The target is an EfeO-type cupredoxin-like domain-containing protein from bacteria.

Target sequence: MNNFAFSPGEIVVKPGAKISVTNQDNVGHSFTSDDGQSFDTGVLSQGKSATVTAPTTPGTYPFHCTPHPNMQGTLVVKE

Starting minibinder sequence: QIRENYDIALIIMWPDKNGKIPGMLAIAFDKEDKSKPYFEIISGAELTEEILDKVELDDELSEEDKEAMKEAIEEAKKLLNQ

Predicted starting complex, target first:
């Protein structure tokens, strides 16, 4: 079992927080909500960045990397 | 550990030299107290000062937010150096 990647893998923000995502890896990555509607940077090539806004409704929002669905974590939105 | 909620965050992803899951760092701040950023390394890939030096901030960020993120990056560099 590979534990070093994402335990606990949680990012905690306030509602409406601005989240800047920068990919320095040599393959494409994204920061994409599992629900398909809350946030999505799209696939960022190396050296690219994008900004998304955290949901305004408090809650737990699982996310993944679209090209790599097993790269996943959780965005926790709470006041 | 994640202790507080914050209203701005910067997520940086970089390659793992062993070809495993890439490194991911989240840096979070409270806009009202930018002097105390929080850091969470979400993966085990090695983070280096060179990775932090290459971060380019999104042009859509306000100048205030860019400055806060630059300060947080400098704090992360201090942690790498002790």
């Amino acid at each position: 079992m590979n534990n070093f990647a994402f335990s606990p893998g949680e990012i905690v923000v306030k509602p409406g927080a601005k989240i800047s995502v920068t990919n320095q890896d040599n393959v494409g990555h994204s920061f994409t909500s599992d629900d398909g509607q809350s946030f999505d940077t799209g696939v960022l090539s190396q050296g690219k960045s994008a900004t998304v806004t955290a949901p305004t409704t408090p809650g737990t929002y699982p996310f993944h990397c679209t090209p790599h669905p097993n790269m996943q974590g959780t965005l926790v939105v709470k006041e | 550990q994640i202790r507080e909620n914050y209203d701005i965050a910067l997520i940086i992803m970089w390659p793992d030299k062993n070809g495993k899951i890439p490194g991911m760092l989240a840096i979070a701040f409270d806009k009202e107290d930018k002097s105390k950023p929080y850091f969470e390394i979400i993966s085990g890939a090695e983070l280096t000062e060179e990775i932090l030096d290459k971060v380019e901030l999104d042009d859509e960020l306000s100048e205030e937010d860019k400055e806060a993120m630059k300060e947080a990056i400098e704090e992360a560099k201090k942690l790498l150096n002790q």

All structures and binding outcomes here are predictions from scoring modelled interfaces, not measurements.

## Variant 1: P15N

Binder P15, on the first strand, packs against target D25. What does P15N do?

Result: The variant is predicted to bind far better and becomes the parent. N15 hydrogen-bonds to target H29 and, through its backbone, to target D25. Binder I12 also gains packing on target T22 and Q24. Proline has neither a backbone NH nor a polar side chain, so it probably makes poor use of this polar loop.

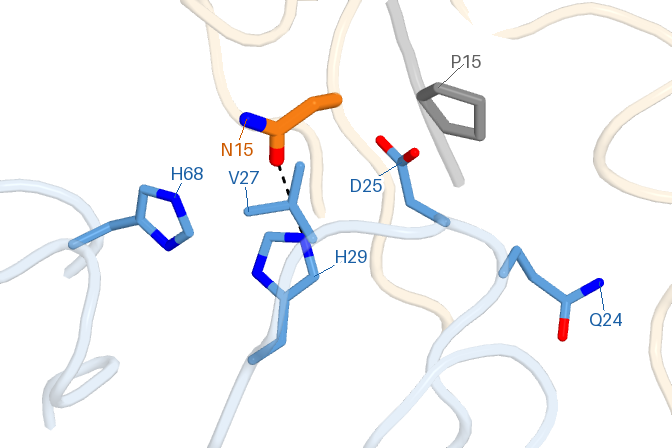
P15N near target D25 and H29, with the old side chain gray, the new one orange and target residues blue. Only one of the repeated predictions is pictured each time, with dashes for its possible hydrogen bonds; some don't hold up in repeat predictions, and the text doesn't count them.

## Variant 2: I12V/E40W

Binder I12 rests on target T22 and Q24, while E40, on the third strand, hydrogen-bonds to target S7 and the backbone of G9 and E10. How does I12V/E40W compare?

Result: The pair is predicted to be neutral, and the parent stays. V12 keeps the same partners, and W40 packs on target G9 and E10 without the hydrogen bonds. Those bonds may matter little, or the changes may offset each other.

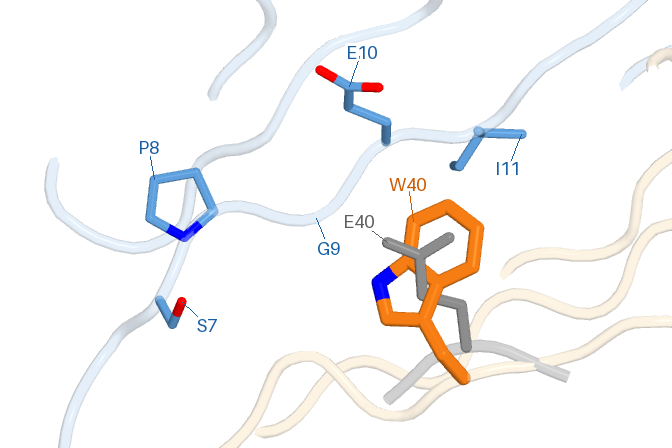
E40W beside target S7, G9 and E10.

## Variant 3: D65E

Binder D65, on the second helix, forms a salt bridge with target K18. Does lengthening it with D65E matter?

Result: The variant scores level with the parent and is not kept. E65 makes the same bridge, so the flexible lysine apparently accommodates either acid.

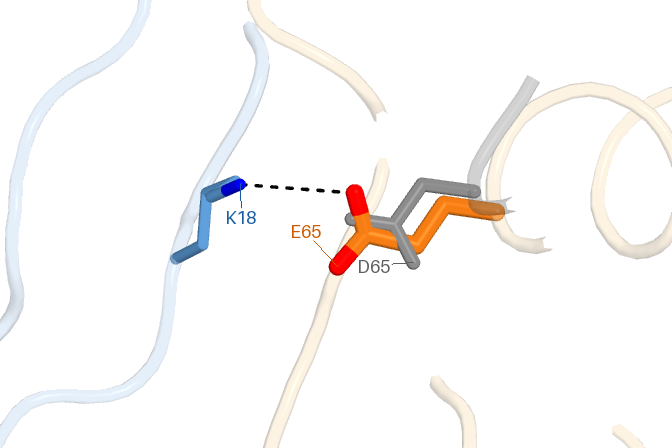
D65E next to target K18.

## Variant 4: I8E/N15R

On the binder's first strand, I8 packs on target K18, and N15 hydrogen-bonds to target D25 and H29. What follows from I8E/N15R?

Result: This variant scores above the parent and replaces it. E8 only grazes K18, while R15 trades the asparagine's hydrogen bonds for packing and a salt bridge with D25. That charge pairing is a plausible reason, but neither mutation is tested alone.

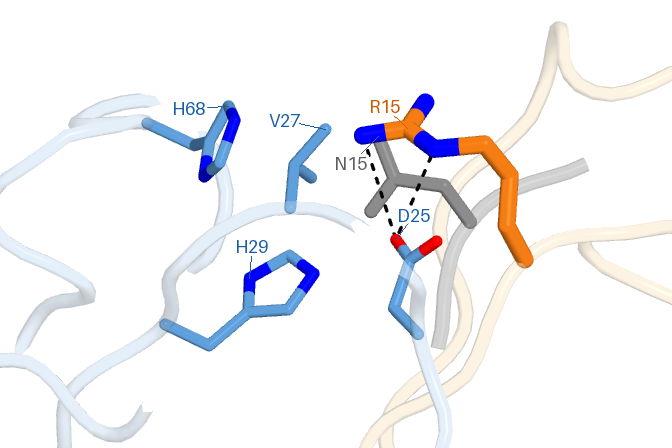
N15R near target D25 and H29.

## Variant 5: W14R

Binder W14, also on the first strand, only brushes target Q24 and D25. What happens with W14R?

Result: The mutation is predicted to be deleterious and is dropped. R14 packs on and hydrogen-bonds to Q24, but binder Y6 loses a backbone bond to target V12, and binder D7 its salt bridge to target K14. An aromatic ring may support this strand better than a flexible, charged chain.

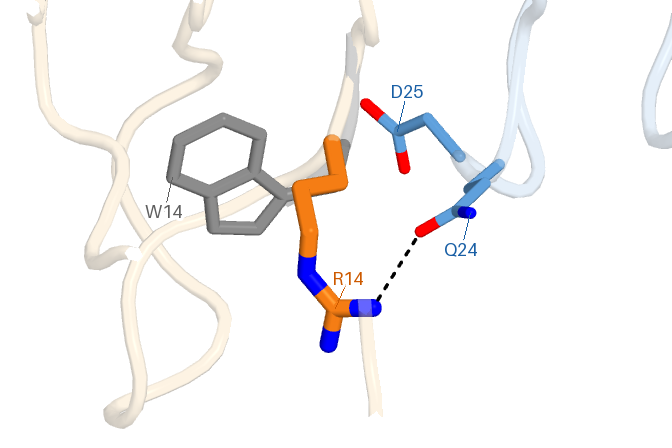
W14R beside target Q24 and D25.

## Variant 6: W14Y

With binder W14 still at the fringe of target Q24 and D25, how does W14Y fare?

Result: The variant is more likely to bind, by the model, and becomes the parent. Y14 makes little contact itself. However, binder I12 and M13 gain packing on target Q24 and N23, respectively, and binder Y38 hydrogen-bonds to the backbone of target E10. The smaller ring may let its neighbours settle against the target.

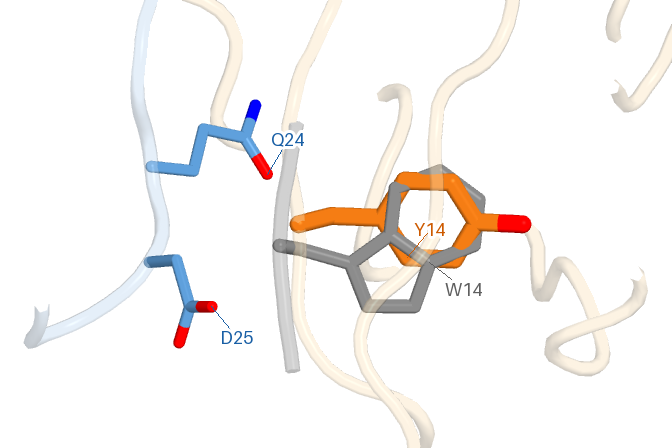
W14Y beside target Q24 and D25.

## Variant 7: E8M/E40L

Binder E8 lightly touches target A17 and K18, and E40 now just skims target G9 and E10. What is the effect of E8M/E40L?

Result: Predicted binding is about the same, so the parent stays. M8 remains peripheral, L40 packs on target G9, and binder I42 loses packing on target I11. Neither acid appears essential.

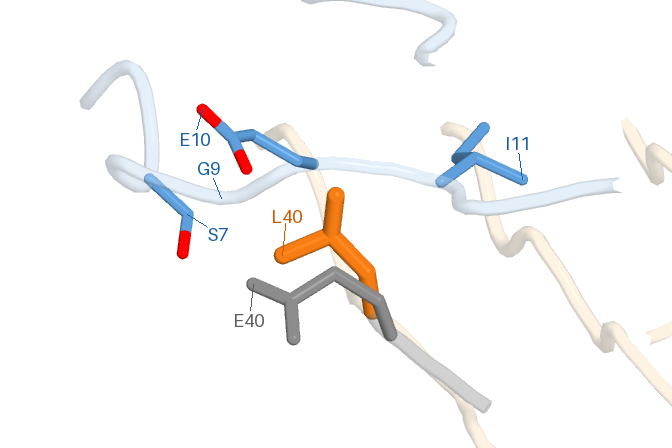
E40L near target G9 and E10.

## Variant 8: L10S

Binder L10, in the middle of the first strand, packs on target S20. How does the model respond to L10S?

Result: The variant scores far below the parent and is discarded. S10 hardly reaches S20, and binder A9 and M13 lose packing on target I19 and N23, respectively. A sizeable nonpolar side chain may help hold this strand in place.

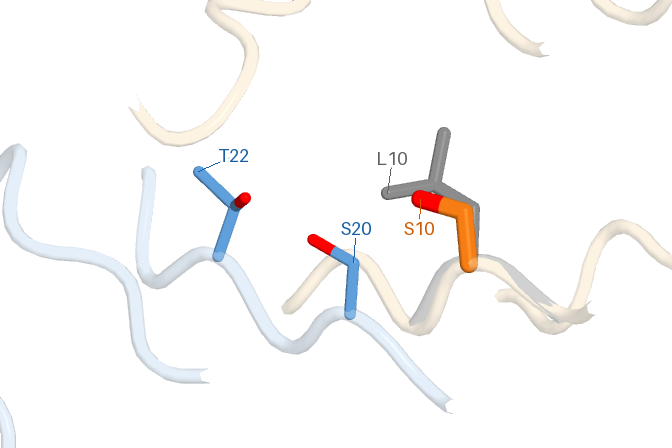
L10S opposite target S20 and T22.

## Variant 9: I41K

Binder I41, on the third strand, has no lasting contact with the target. Does I41K change anything?

Result: The mutation is predicted to be neutral and is not adopted. K41 also stays clear of the target, which probably explains the indifference.

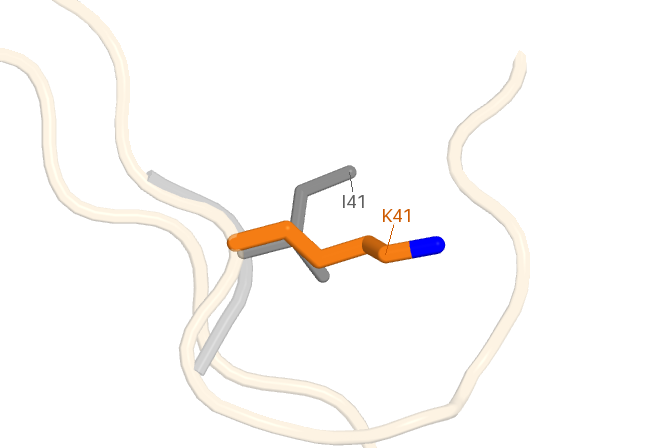
I41K, with no target residue close enough to draw.

## Variant 10: E8M

Binder E8 grazes target A17 and K18. What does E8M do by itself?

Result: It ties with the parent, which is retained. M8 touches the same residues just as lightly, suggesting that the negative charge here contributes little despite the nearby lysine.

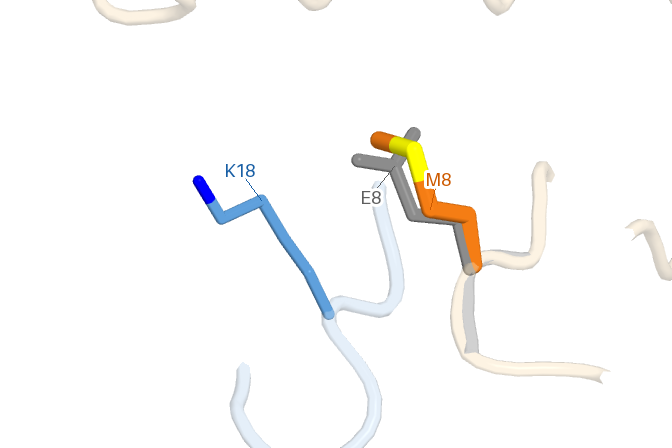
E8M near target K18.

## Variant 11: L10H

Binder L10 lies against target S20. How does a ring fare there, in L10H?

Result: The variant is inferior by the score and is set aside. H10 still packs on S20, but binder M13 loses contact with target N23, and binder Y38 its bond to target E10. Touching S20 is apparently not enough, and histidine's polarity or shape may be the drawback.

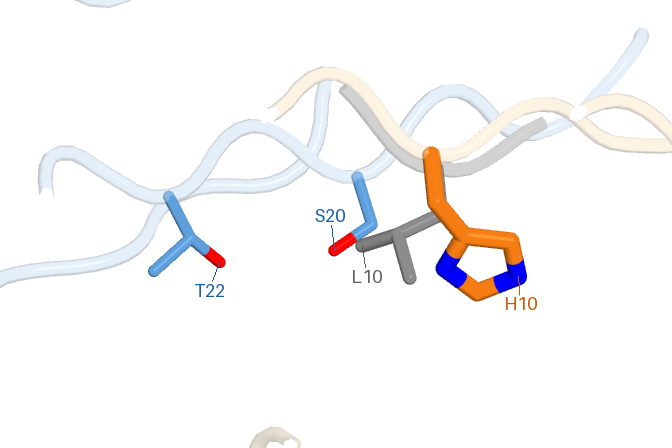
L10H opposite target S20 and T22.

## Variant 12: E40L/I41K

Binder E40 skims target G9 and E10, and I41 makes no stable contact. What comes of combining E40L/I41K?

Result: The combination is predicted to be neutral, leaving the parent in place. L40 has no persistent partner, while K41 packs on target P8. Binder M24 gains packing on target F6 and P8, but binder M13 loses it on target N23 and F31. These shifts may cancel.

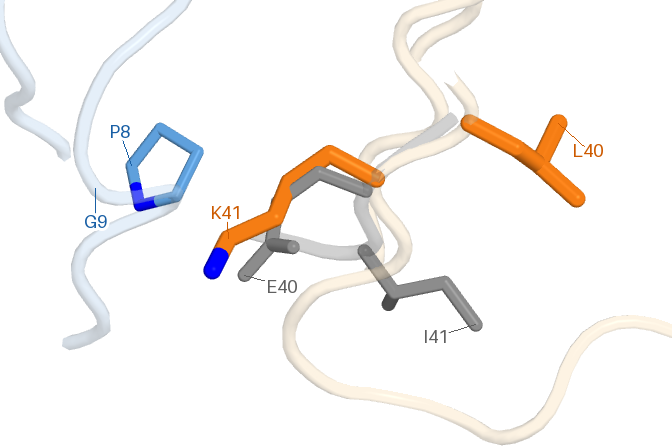
E40L/I41K near target P8 and G9, with the old binder laid onto the new pose.

## Variant 13: A9D/D58N

Binder A9 pairs its backbone with target K18 and S20 and packs on target I19. In a binder loop, D58 packs on target S49 and hydrogen-bonds to T51. What does A9D/D58N bring?

Result: The variant is predicted to bind much worse and is dropped. Both new residues keep the old contacts, so these do not explain the loss. Pressing a charged aspartate against hydrophobic I19 is a likely cost, though D58N could also contribute.

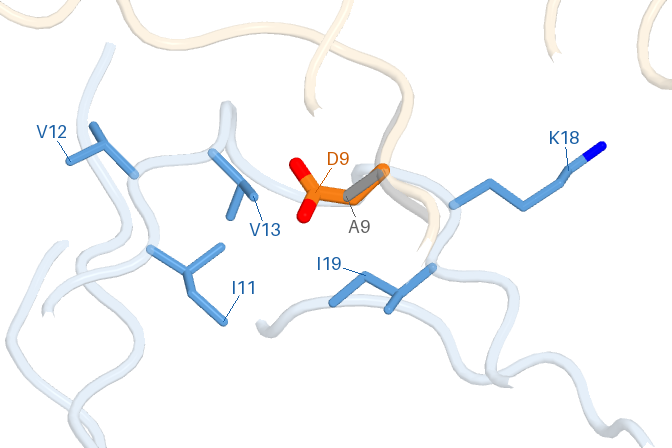
A9D among target I11, V13, K18 and I19.

## Variant 14: E56D/D65I

Binder loop residue E56 makes a backbone hydrogen bond to target T22, and D65 has its salt bridge to target K18. How does E56D/D65I score?

Result: It scores well below the parent, a large drop, and is rejected. D56 only brushes target T22, Q24 and S49, and I65 has no stable target contact. Both polar links are gone, and either loss could be responsible.

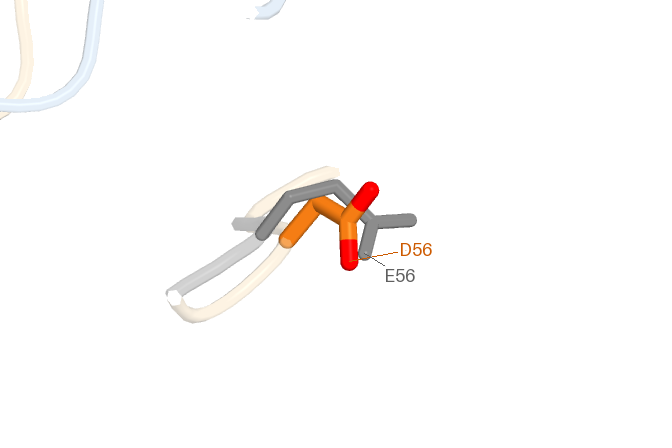
E56D, with no target residue close enough to draw.

## Variant 15: L10I

Binder L10 packs on target S20. What happens when L10I swaps it for its isomer?

Result: The variant is about as likely to bind, by the model, and the parent stays. I10 makes only faint contact with S20, as serine did, yet is tolerated. Nonpolar bulk therefore seems to matter more than that particular contact.

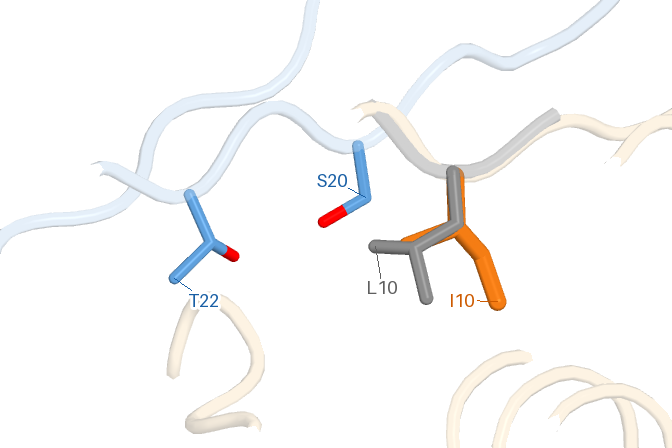
L10I opposite target S20 and T22.

## Variant 16: I11S/R15Y

Binder I11 packs among target I11, I19, V21 and F31 and pairs its backbone with target S20 and T22. Binder R15 forms the salt bridge to target D25. What is the outcome of I11S/R15Y?

Result: The pair is predicted to be strongly deleterious and is discarded. The model finds no reliable binding arrangement, so new contacts cannot be described. Serine is too small and polar to fill the hydrophobic patch, and tyrosine cannot form the salt bridge. Either change, or both, may be the cause.

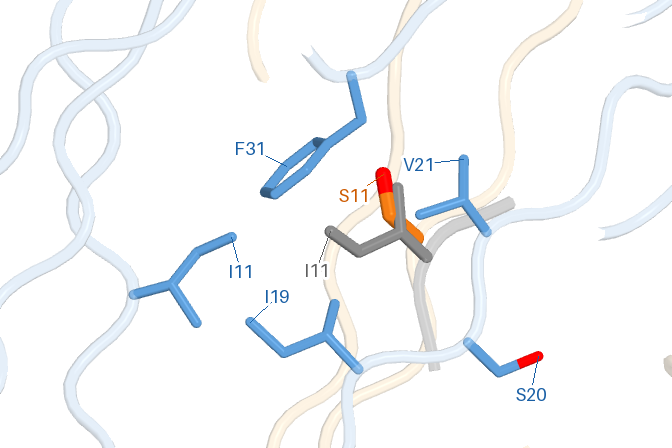
I11S with target I11, I19, V21 and F31.

## Variant 17: L61N

Binder loop residue L61 lightly touches target K18, S20 and T51. What does L61N do?

Result: The variant is less likely to bind, by the model, and is not kept. N61 has the same light contacts, but hydrogen bonds disappear elsewhere, including that from binder D58 to target T51. The leucine may help position its loop.

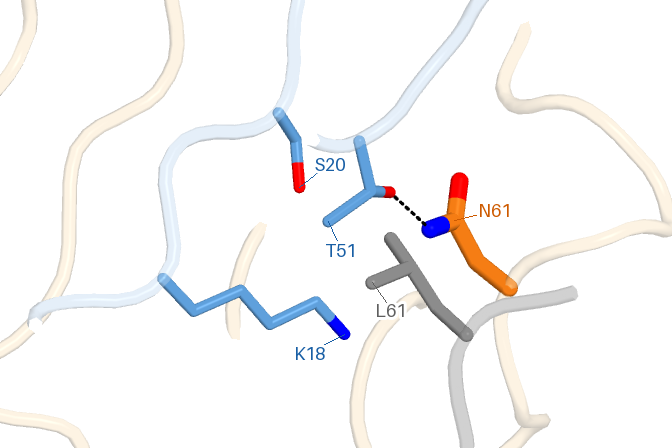
L61N near target K18, S20 and T51.

## Variant 18: L10E

Binder L10 again starts out packed on target S20. How does an acid compare, in L10E?

Result: The variant is far inferior by the score, and the parent stands. E10 on the binder hydrogen-bonds to S20, but binder M13, Y38 and I51 each lose a target contact. As with serine and histidine, a polar group seems a poor substitute for nonpolar bulk here.

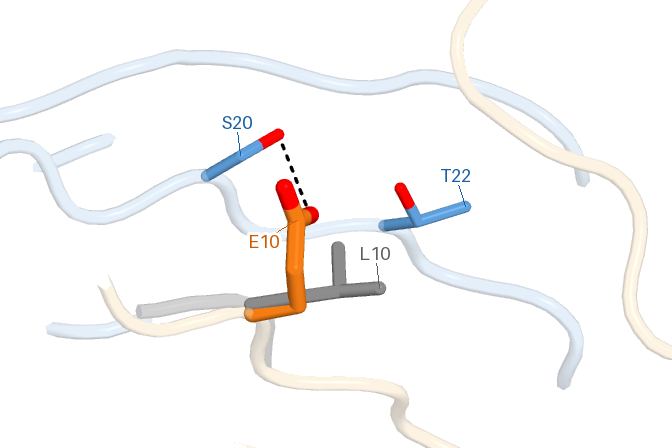
L10E opposite target S20 and T22.

## The final design

The best design is variant 6, which carries I8E/W14Y/P15R relative to the start. It is predicted to bind far better than the starting design, with a confidently modelled interface.

Final sequence: QIRENYDEALIIMYRDKNGKIPGMLAIAFDKEDKSKPYFEIISGAELTEEILDKVELDDELSEEDKEAMKEAIEEAKKLLNQ

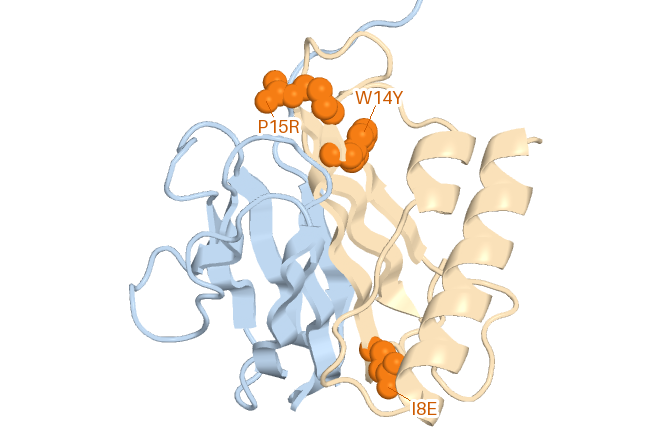
The final complex, with the target pale blue, the binder pale orange and side chains that differ from the start shown as orange spheres.

## What this target wants

The predictions favor a binder strand that pairs backbone to backbone along target K18 to D25, through binder D7, A9, I11 and M13. Its hydrophobic side chains carry the central packing. A9 meets target I19, binder I11 sits among target I11, I19, V21 and F31, and M13 reaches target V21, H29 and F31. Binder M24 and I42 extend this packing to target F63.

They also favor leucine or isoleucine at binder position 10, tyrosine at 14 and leucine over asparagine at 61. At 15, asparagine beats proline, and the best design has arginine paired with target D25. Either acid at 65 can pair with target K18. Binder positions 8, 40 and 41 tolerate the changes tried.

The predictions argue against polar residues at 10 and arginine at 14, even when these add a hydrogen bond. Aspartate at 9, serine at 11 and removal of the acid at 65 are also best avoided, although each is tested only alongside another mutation.